Substitutions in a nanobody designed against a Methanobrevibacter LSM protein

The target was an LSM domain-containing protein from Methanobrevibacter.

Target sequence: MENREFEVNEQFLAFKGKKVLVGLRNDVEVIGTLIAIDNYLNSIIEEQDGKIQSLKGGEVNYIVLEED

Starting nanobody, numbered sequentially rather than by an antibody scheme: DVQLVESGGGLVQAGGSLRVSCAASGRTSSIKNMGWFRQAPGKEREFVAAINASGDSTYYADSVKGRFTISRDSAKNTVYLQMNSLKPEDTAVYYCAATRRPIIPKRLPESLFDYWGQGTQVTVSS

Computed backbone of the complex, before any changes:
């Protein structure tokens, strides 16, 4: 039996540590560095000013890789 | 450049099944995510399903989850949508679409897709 609580989809790991644009419900967008993400799209974003934002996966519509 | 061509649309009775295909040609190595949108008469085009480049991650709109299956044959640059348990409200033009950037999709706006097919009509009779 495996503990899958922190096993993250390999596609999501390719985004970690990189600049992303997160599209939220109601057309809100968050841009920053993807610090952490799980398989339910719960995400931690570090914005340009150093502000840390926690996003609930239920509010996330998409995450785009914006790596420069 | 990239061209997307859908096929396999048609008329089917409610409760039936239909498989539509989308073949990509041209500079297909630039394609990352592929997916399907649909537009019913008088309605906005809506997201149906998407699949990543390797084919191992799939995403579905709630309205089709459990009934539709997206799959991809990366060797042929072809994506498929298997539609089961069809309902009259599934009647729409189904559009194939693709992205150039990697996206983790859940509910995707059209503006994120760079390439579009011409669409294939699916009609589900009651």

All structures and binding outcomes below were computational predictions, and none was measured.

The first variant combined two CDR3 substitutions, Arg100→Lys and Ile104→Leu. Arg100 had no consistent contact with the target, while Ile104 lay against target Phe12 and Phe15 and shared a backbone hydrogen bond with target Ile63. Predicted affinity fell sharply relative to the starting design, and no reliable complex was obtained. Leucine's different branching may have fitted the aromatic patch poorly, but the two effects could not be separated.

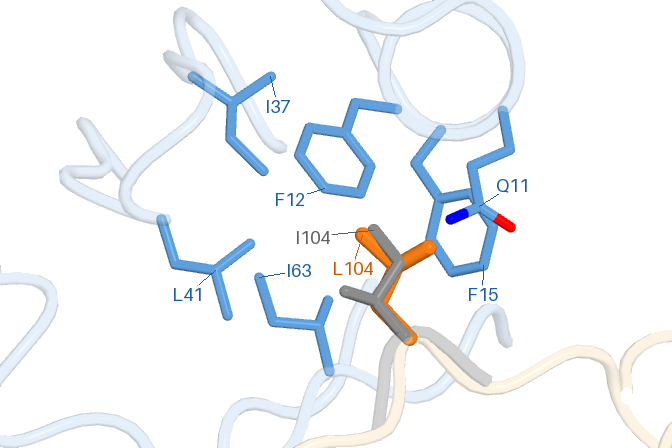
Ile104→Leu, with the old side chain in gray, the new one in orange and target residues, including Phe12, Phe15 and Ile63, in blue. These views use one predicted model apiece and draw its polar contacts as dashes; a bond that most other predictions lack is treated as absent in the text.

Ile103→Val, also made on the starting design, shortened a side chain that rested on target Val64. It was predicted to be beneficial and became the running best. Valine kept the Val64 contact and the β-branched shape that suits an extended backbone. Elsewhere, binder Ile104 lost its packing with target Ile63, as did binder Leu108 with target Tyr62, so the contacts did not explain the gain.

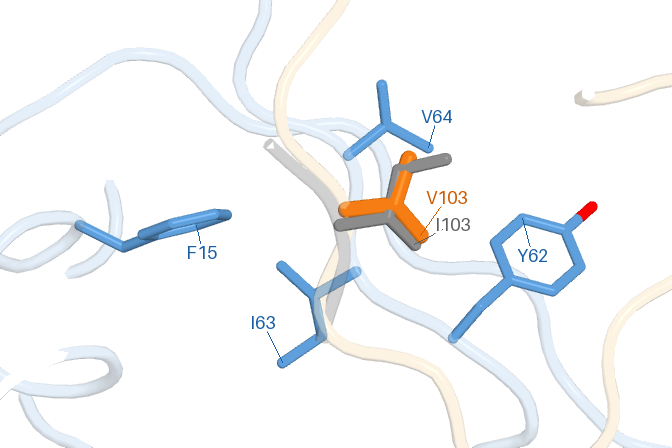
Ile103→Val beside target Phe15, Tyr62, Ile63 and Val64.

The next variant paired Tyr59→Thr in CDR2 with Arg101→His in CDR3. Tyr59 had hydrogen-bonded to target Gln11, and Arg101 had touched target Val64 while forming a salt bridge with target Glu66. Predicted affinity decreased. The nanobody adopted another pose in which neither new residue held a contact, perhaps because the shorter side chains could not reach the old partners.

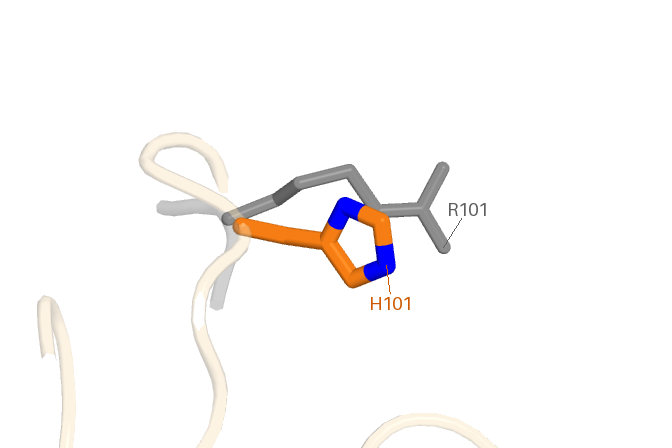
Arg101→His, with the old binder superposed on the new pose and no target residue near enough to draw.

Arg101→Gln, Ile104→Val and Pro109→Gly were tried together. On the target, Arg101 had engaged Val64 and Glu66, Ile104 had met Phe12, Phe15 and the Ile63 backbone, and Pro109 had leaned on Tyr62. The combination was predicted to be strongly deleterious. The pose changed and all three positions disengaged, plausibly from the combined loss of charge, hydrophobic bulk and loop rigidity.

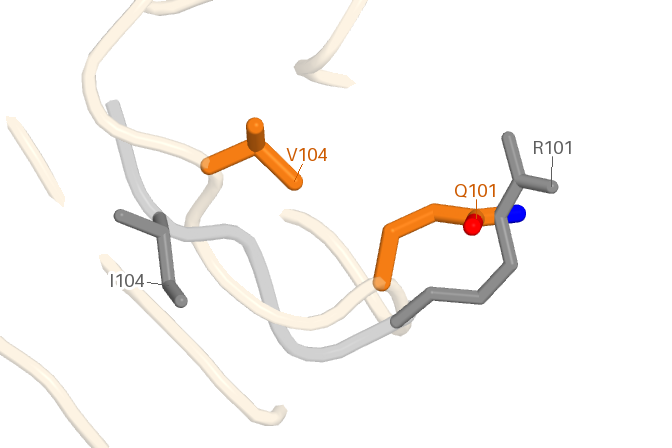
Ile104→Val and Arg101→Gln, with the old binder overlaid on the new pose and no target residue within drawing range.

Tyr59→Phe removed the hydroxyl from the residue that hydrogen-bonded to target Gln11, and the accompanying Leu108→Val trimmed one that only grazed target Tyr62. Predicted affinity increased, and both were carried forward with Val103. Phe59 settled against target Gln11 and Phe12, while Val108 just brushed target Asn61. Binder Asn52 and Ile104 gained contacts with target Gln11 and Leu41, respectively, although binder Asp56 came near the like-charged target Glu10. A nonpolar ring may have suited this target helix better than the hydrogen bond did, but neither substitution was tested alone.

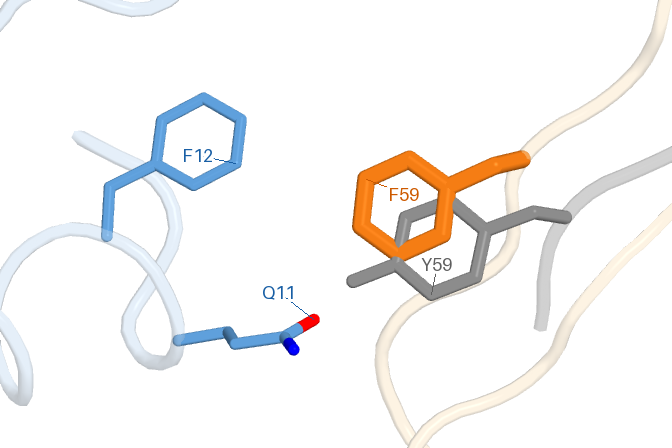
Tyr59→Phe next to target Gln11 and Phe12.

Pro109→Gly was then made by itself, removing the ring that sat against target Tyr62. The result was a large drop in predicted affinity, with no dependable bound structure. Proline restricts the backbone and glycine frees it, so the substitution probably cost CDR3 some of its shape as well as a contact.

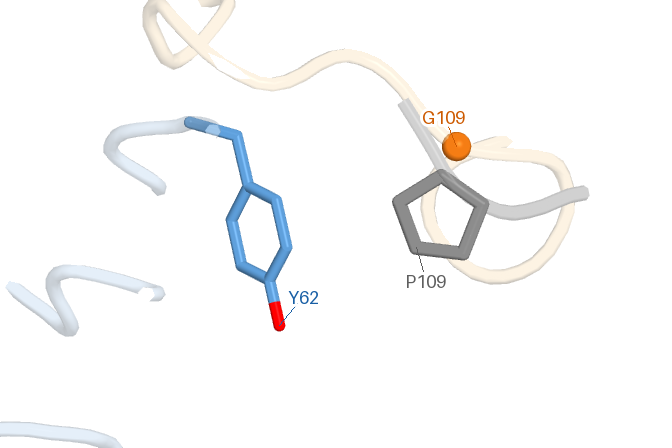
Pro109→Gly near target Tyr62, with the variant superposed on the earlier pose.

Another variant carried Lys106→Ile and Leu112→Phe. Lys106 had lain along target Leu41 and Asn61, hydrogen-bonded to the backbone of target Gly57, and paired its own backbone with that of Asn61. Leu112 had touched target Tyr62 and Val64. The pair was predicted to be highly deleterious, and the nanobody could not be placed with confidence. Isoleucine lacks lysine's reach and polar tip, which may have mattered, though the bulkier Phe112 could also have contributed.

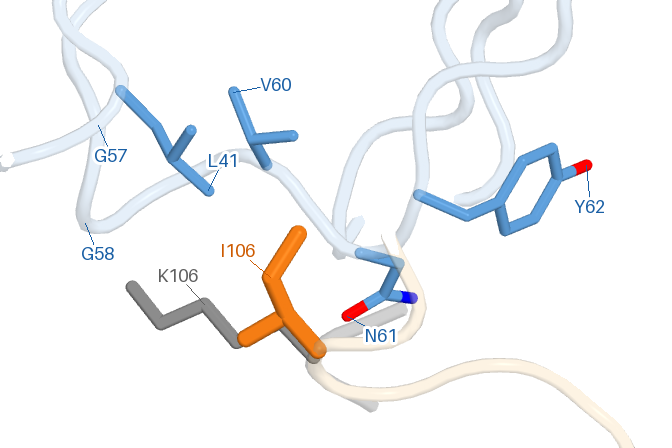
Lys106→Ile among target Leu41, Gly57, Gly58 and Asn61.

Phe59→Tyr, Pro109→Gly and Phe113→Gln came next. Phe59 had contacted target Gln11 and Phe12, Pro109 had contacted target Tyr62, and Phe113 had no regular partner on the target. Predicted affinity decreased greatly, and no convincing complex emerged. Gly109 had already done the same alone, so the variant said little about the other two substitutions.

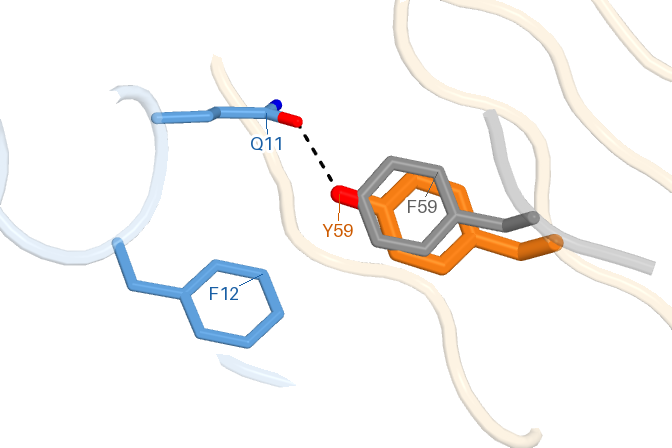
Phe59→Tyr beside target Gln11 and Phe12.

Asn52→Leu, Ile104→Phe and Leu112→Phe added hydrophobic bulk. On the target, Asn52 had touched Gln11, Ile104 had nestled among Phe12, Phe15, Leu41 and Ile63, and Leu112 had covered Tyr62 and Val64. The set was predicted to be strongly deleterious, leaving the binding mode unresolved. One possible cause was that the hollow around Ile104 could not accommodate an aromatic ring.

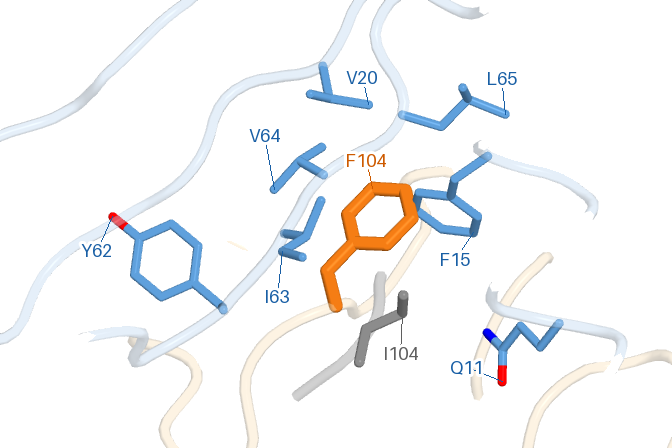
Ile104→Phe laid onto the earlier pose, near target Gln11, Phe15, Ile63 and Leu65.

Leu112→Phe was also combined with Asn52→Ser and Pro102→Gly. Leu112 and Asn52 had the contacts just described, while Pro102 had rested on target Phe15 and Leu65 and made a backbone hydrogen bond with the latter. Predicted affinity dropped steeply. The nanobody shifted to a pose where none of the new residues kept a contact. A loop loosened by Gly102 was a plausible cause, though not an isolated one.

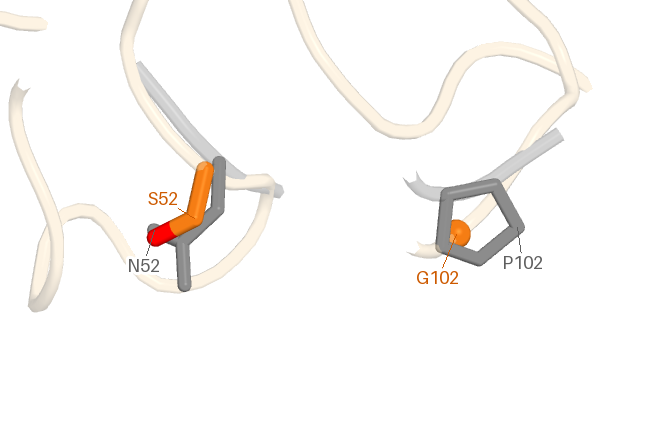
Pro102→Gly and Asn52→Ser, with the old binder placed on the new pose and no target residue close enough to show.

Lys106→Trp, Arg107→Leu and Leu112→Val formed the following variant. Lys106 had engaged target Leu41, Gly57 and Asn61, and Leu112 target Tyr62 and Val64. Arg107 had touched target Asn61, bonded to its backbone, and lain against the similarly charged target Arg25. These substitutions were predicted to be very deleterious and gave no trustworthy pose. Any relief of repulsion near Arg25 was apparently outweighed by other costs.

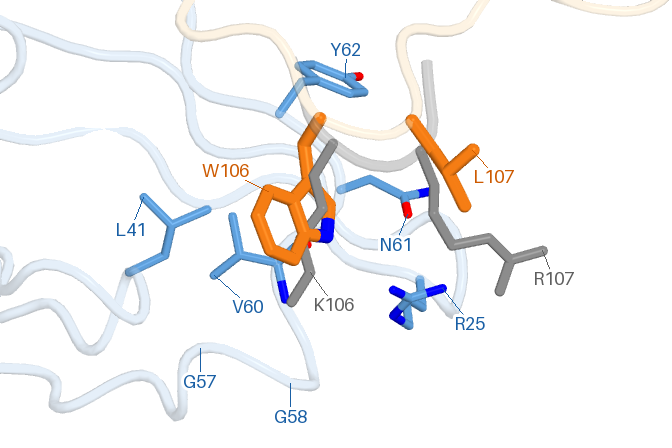
Lys106→Trp and Arg107→Leu with target Arg25, Leu41, Gly57 and Asn61.

The reversion Val103→Ile was tested with Lys106→Phe and Leu112→Tyr. Val103 had touched target Val64 and hydrogen-bonded through its backbone to target Gln11, while Lys106 had reached target Leu41, Gly57 and Asn61, and Leu112 target Tyr62 and Val64. Predicted affinity was much lower, and the complex was too uncertain to assign contacts. This again suggested a need for lysine at 106, although each replacement there came with a change at 112.

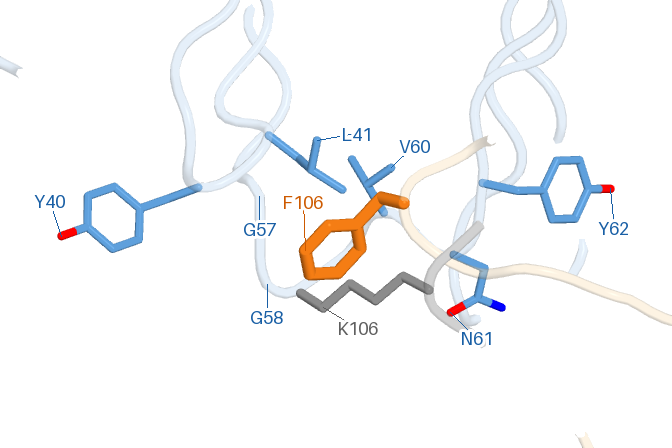
Lys106→Phe overlaid on the earlier pose, near target Tyr40, Leu41, Gly57 and Asn61.

Phe59→Tyr, Ile104→Thr and Arg107→Lys changed side-chain size only modestly. On the target, Phe59 had met Gln11 and Phe12, Ile104 the hydrophobic patch around Phe15, and Arg107 Arg25 and Asn61. The variant was predicted to be strongly deleterious, with no well-defined pose. Burying threonine's hydroxyl among nonpolar residues may have been part of the cost.

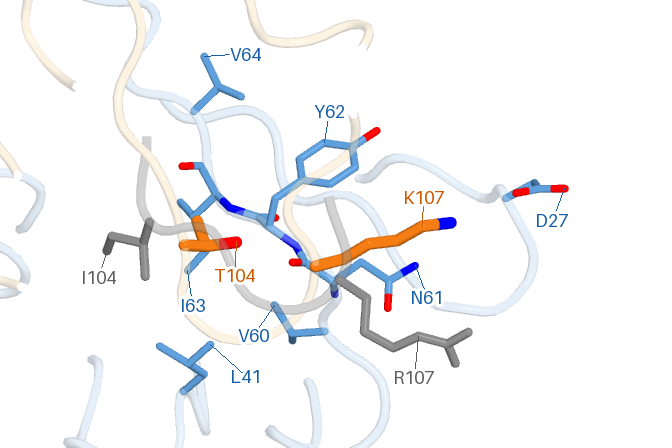
Ile104→Thr and Arg107→Lys superposed on the earlier pose, with target Asp27, Leu41, Asn61 and Ile63.

Arg101→Val, Pro102→Gly and Arg107→Ile altered both ends of the CDR3 stretch that ran along the target strand. Arg101 had contacted target Val64 and Glu66, Pro102 target Phe15 and Leu65, and Arg107 target Arg25 and Asn61. A large decrease in predicted affinity followed, and no reliable placement was found. Losing the salt bridge while making the backbone more flexible may have disrupted the pairing with that strand.

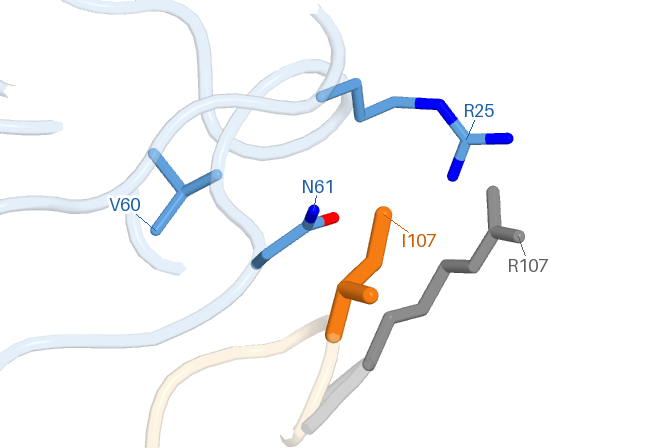
Arg107→Ile laid onto the earlier pose, beside target Arg25, Val60 and Asn61.

Pro105→Trp, Leu112→Arg and Phe113→Gln were introduced together. Pro105 had only skimmed target Asn61 and Tyr62, Leu112 had sat on target Tyr62 and Val64, and Phe113 had made no lasting contact. Predicted affinity increased greatly, and this variant became the running best. Trp105 lay against target Tyr62. Arg112 touched target Leu21 and Tyr62, hydrogen-bonded to that tyrosine and formed a salt bridge with target Glu29, while Gln113 remained unengaged. Binder Arg101 moved its salt bridge from target Glu66 to Asp68, binder Ile104 traded packing with target Ile63 for Gln11, and binder Phe59 left Gln11. Arginine probably suited this site because its long stem could cover nonpolar surface while its charged tip reached the acid.

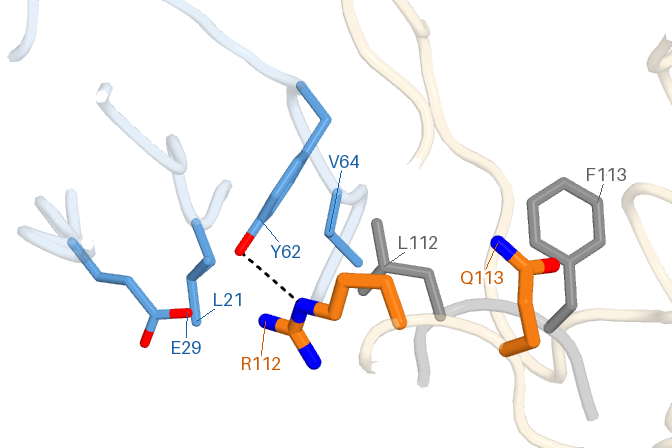
Leu112→Arg and Phe113→Gln with target Leu21, Glu29, Tyr62 and Val64.

Arg112→Leu alone then reverted the residue that engaged target Leu21, Glu29 and Tyr62. It was predicted to be highly deleterious. Leucine returned to target Tyr62 and Val64 without the polar bonds, and binder Arg101 switched back from target Asp68 to Glu66. This isolated a large contribution from Arg112 in this background, likely through its salt bridge and hydrogen bond, but left the roles of Trp105 and Gln113 open.

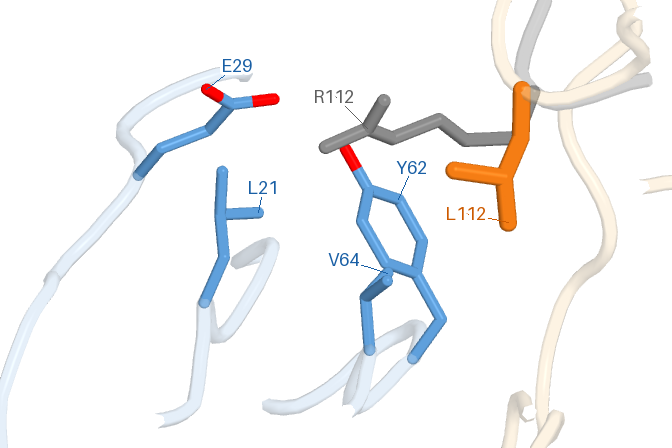
Arg112→Leu among target Leu21, Glu29, Tyr62 and Val64.

Pro109→Trp put a large aromatic side chain where proline had touched target Tyr62. Predicted affinity fell far below that of the running best, and no credible complex was modelled. Since glycine and tryptophan each fared badly alone, the position probably depended on proline's compact ring and backbone constraint.

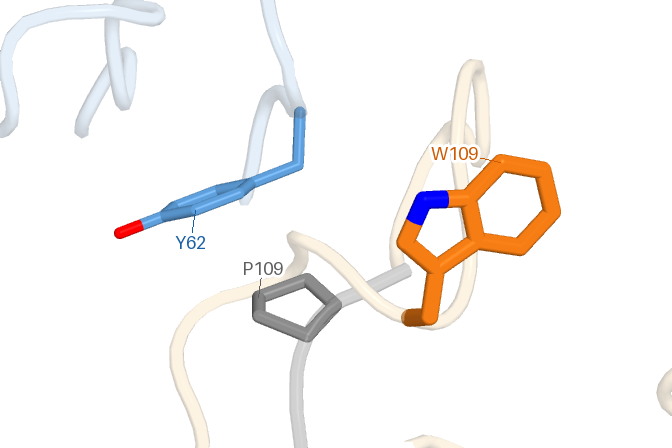
Pro109→Trp next to target Tyr62.

The best design overall carried Tyr59→Phe, Ile103→Val, Pro105→Trp, Leu108→Val, Leu112→Arg and Phe113→Gln. Its interface was modelled with confidence, and its predicted affinity was far above that of the start.

Final sequence: DVQLVESGGGLVQAGGSLRVSCAASGRTSSIKNMGWFRQAPGKEREFVAAINASGDSTFYADSVKGRFTISRDSAKNTVYLQMNSLKPEDTAVYYCAATRRPVIWKRVPESRQDYWGQGTQVTVSS

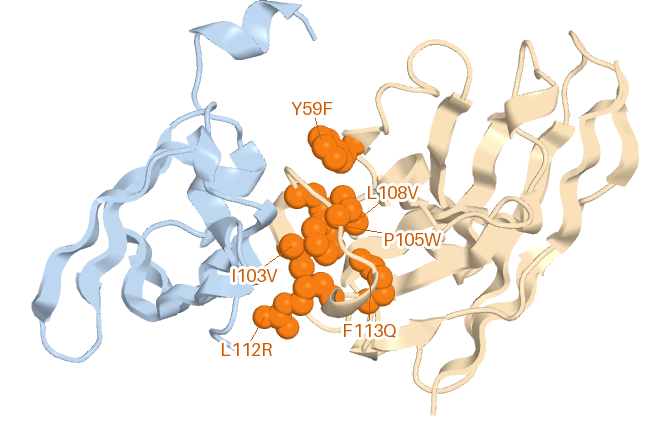
The whole final complex, with the target in pale blue, the binder in pale orange and side chains that differ from the start as orange spheres.

The predictions favored a CDR3 running along the target strand, with backbone hydrogen bonds from binder Pro102 to target Leu65, from Ile104 to target Ile63, and from Lys106 and Arg107 to target Asn61. Single substitutions gave the clearest preferences: a small branched valine at 103 against target Val64, a rigid proline at 109 against target Tyr62, and a long, positive arginine at 112 reaching target Glu29. Combined substitutions gave weaker support for isoleucine at 104 in the target's Phe12, Phe15 and Leu41 patch, lysine at 106 near target Gly57, arginine at 101 by the target's acidic tail, and the aromatic Phe59 and Trp105. The models disfavored glycine or tryptophan at 109 and a return to leucine at 112, along with every combination that replaced Arg101, Pro102, Ile104, Lys106 or Arg107, even though Arg107 sat near a like charge.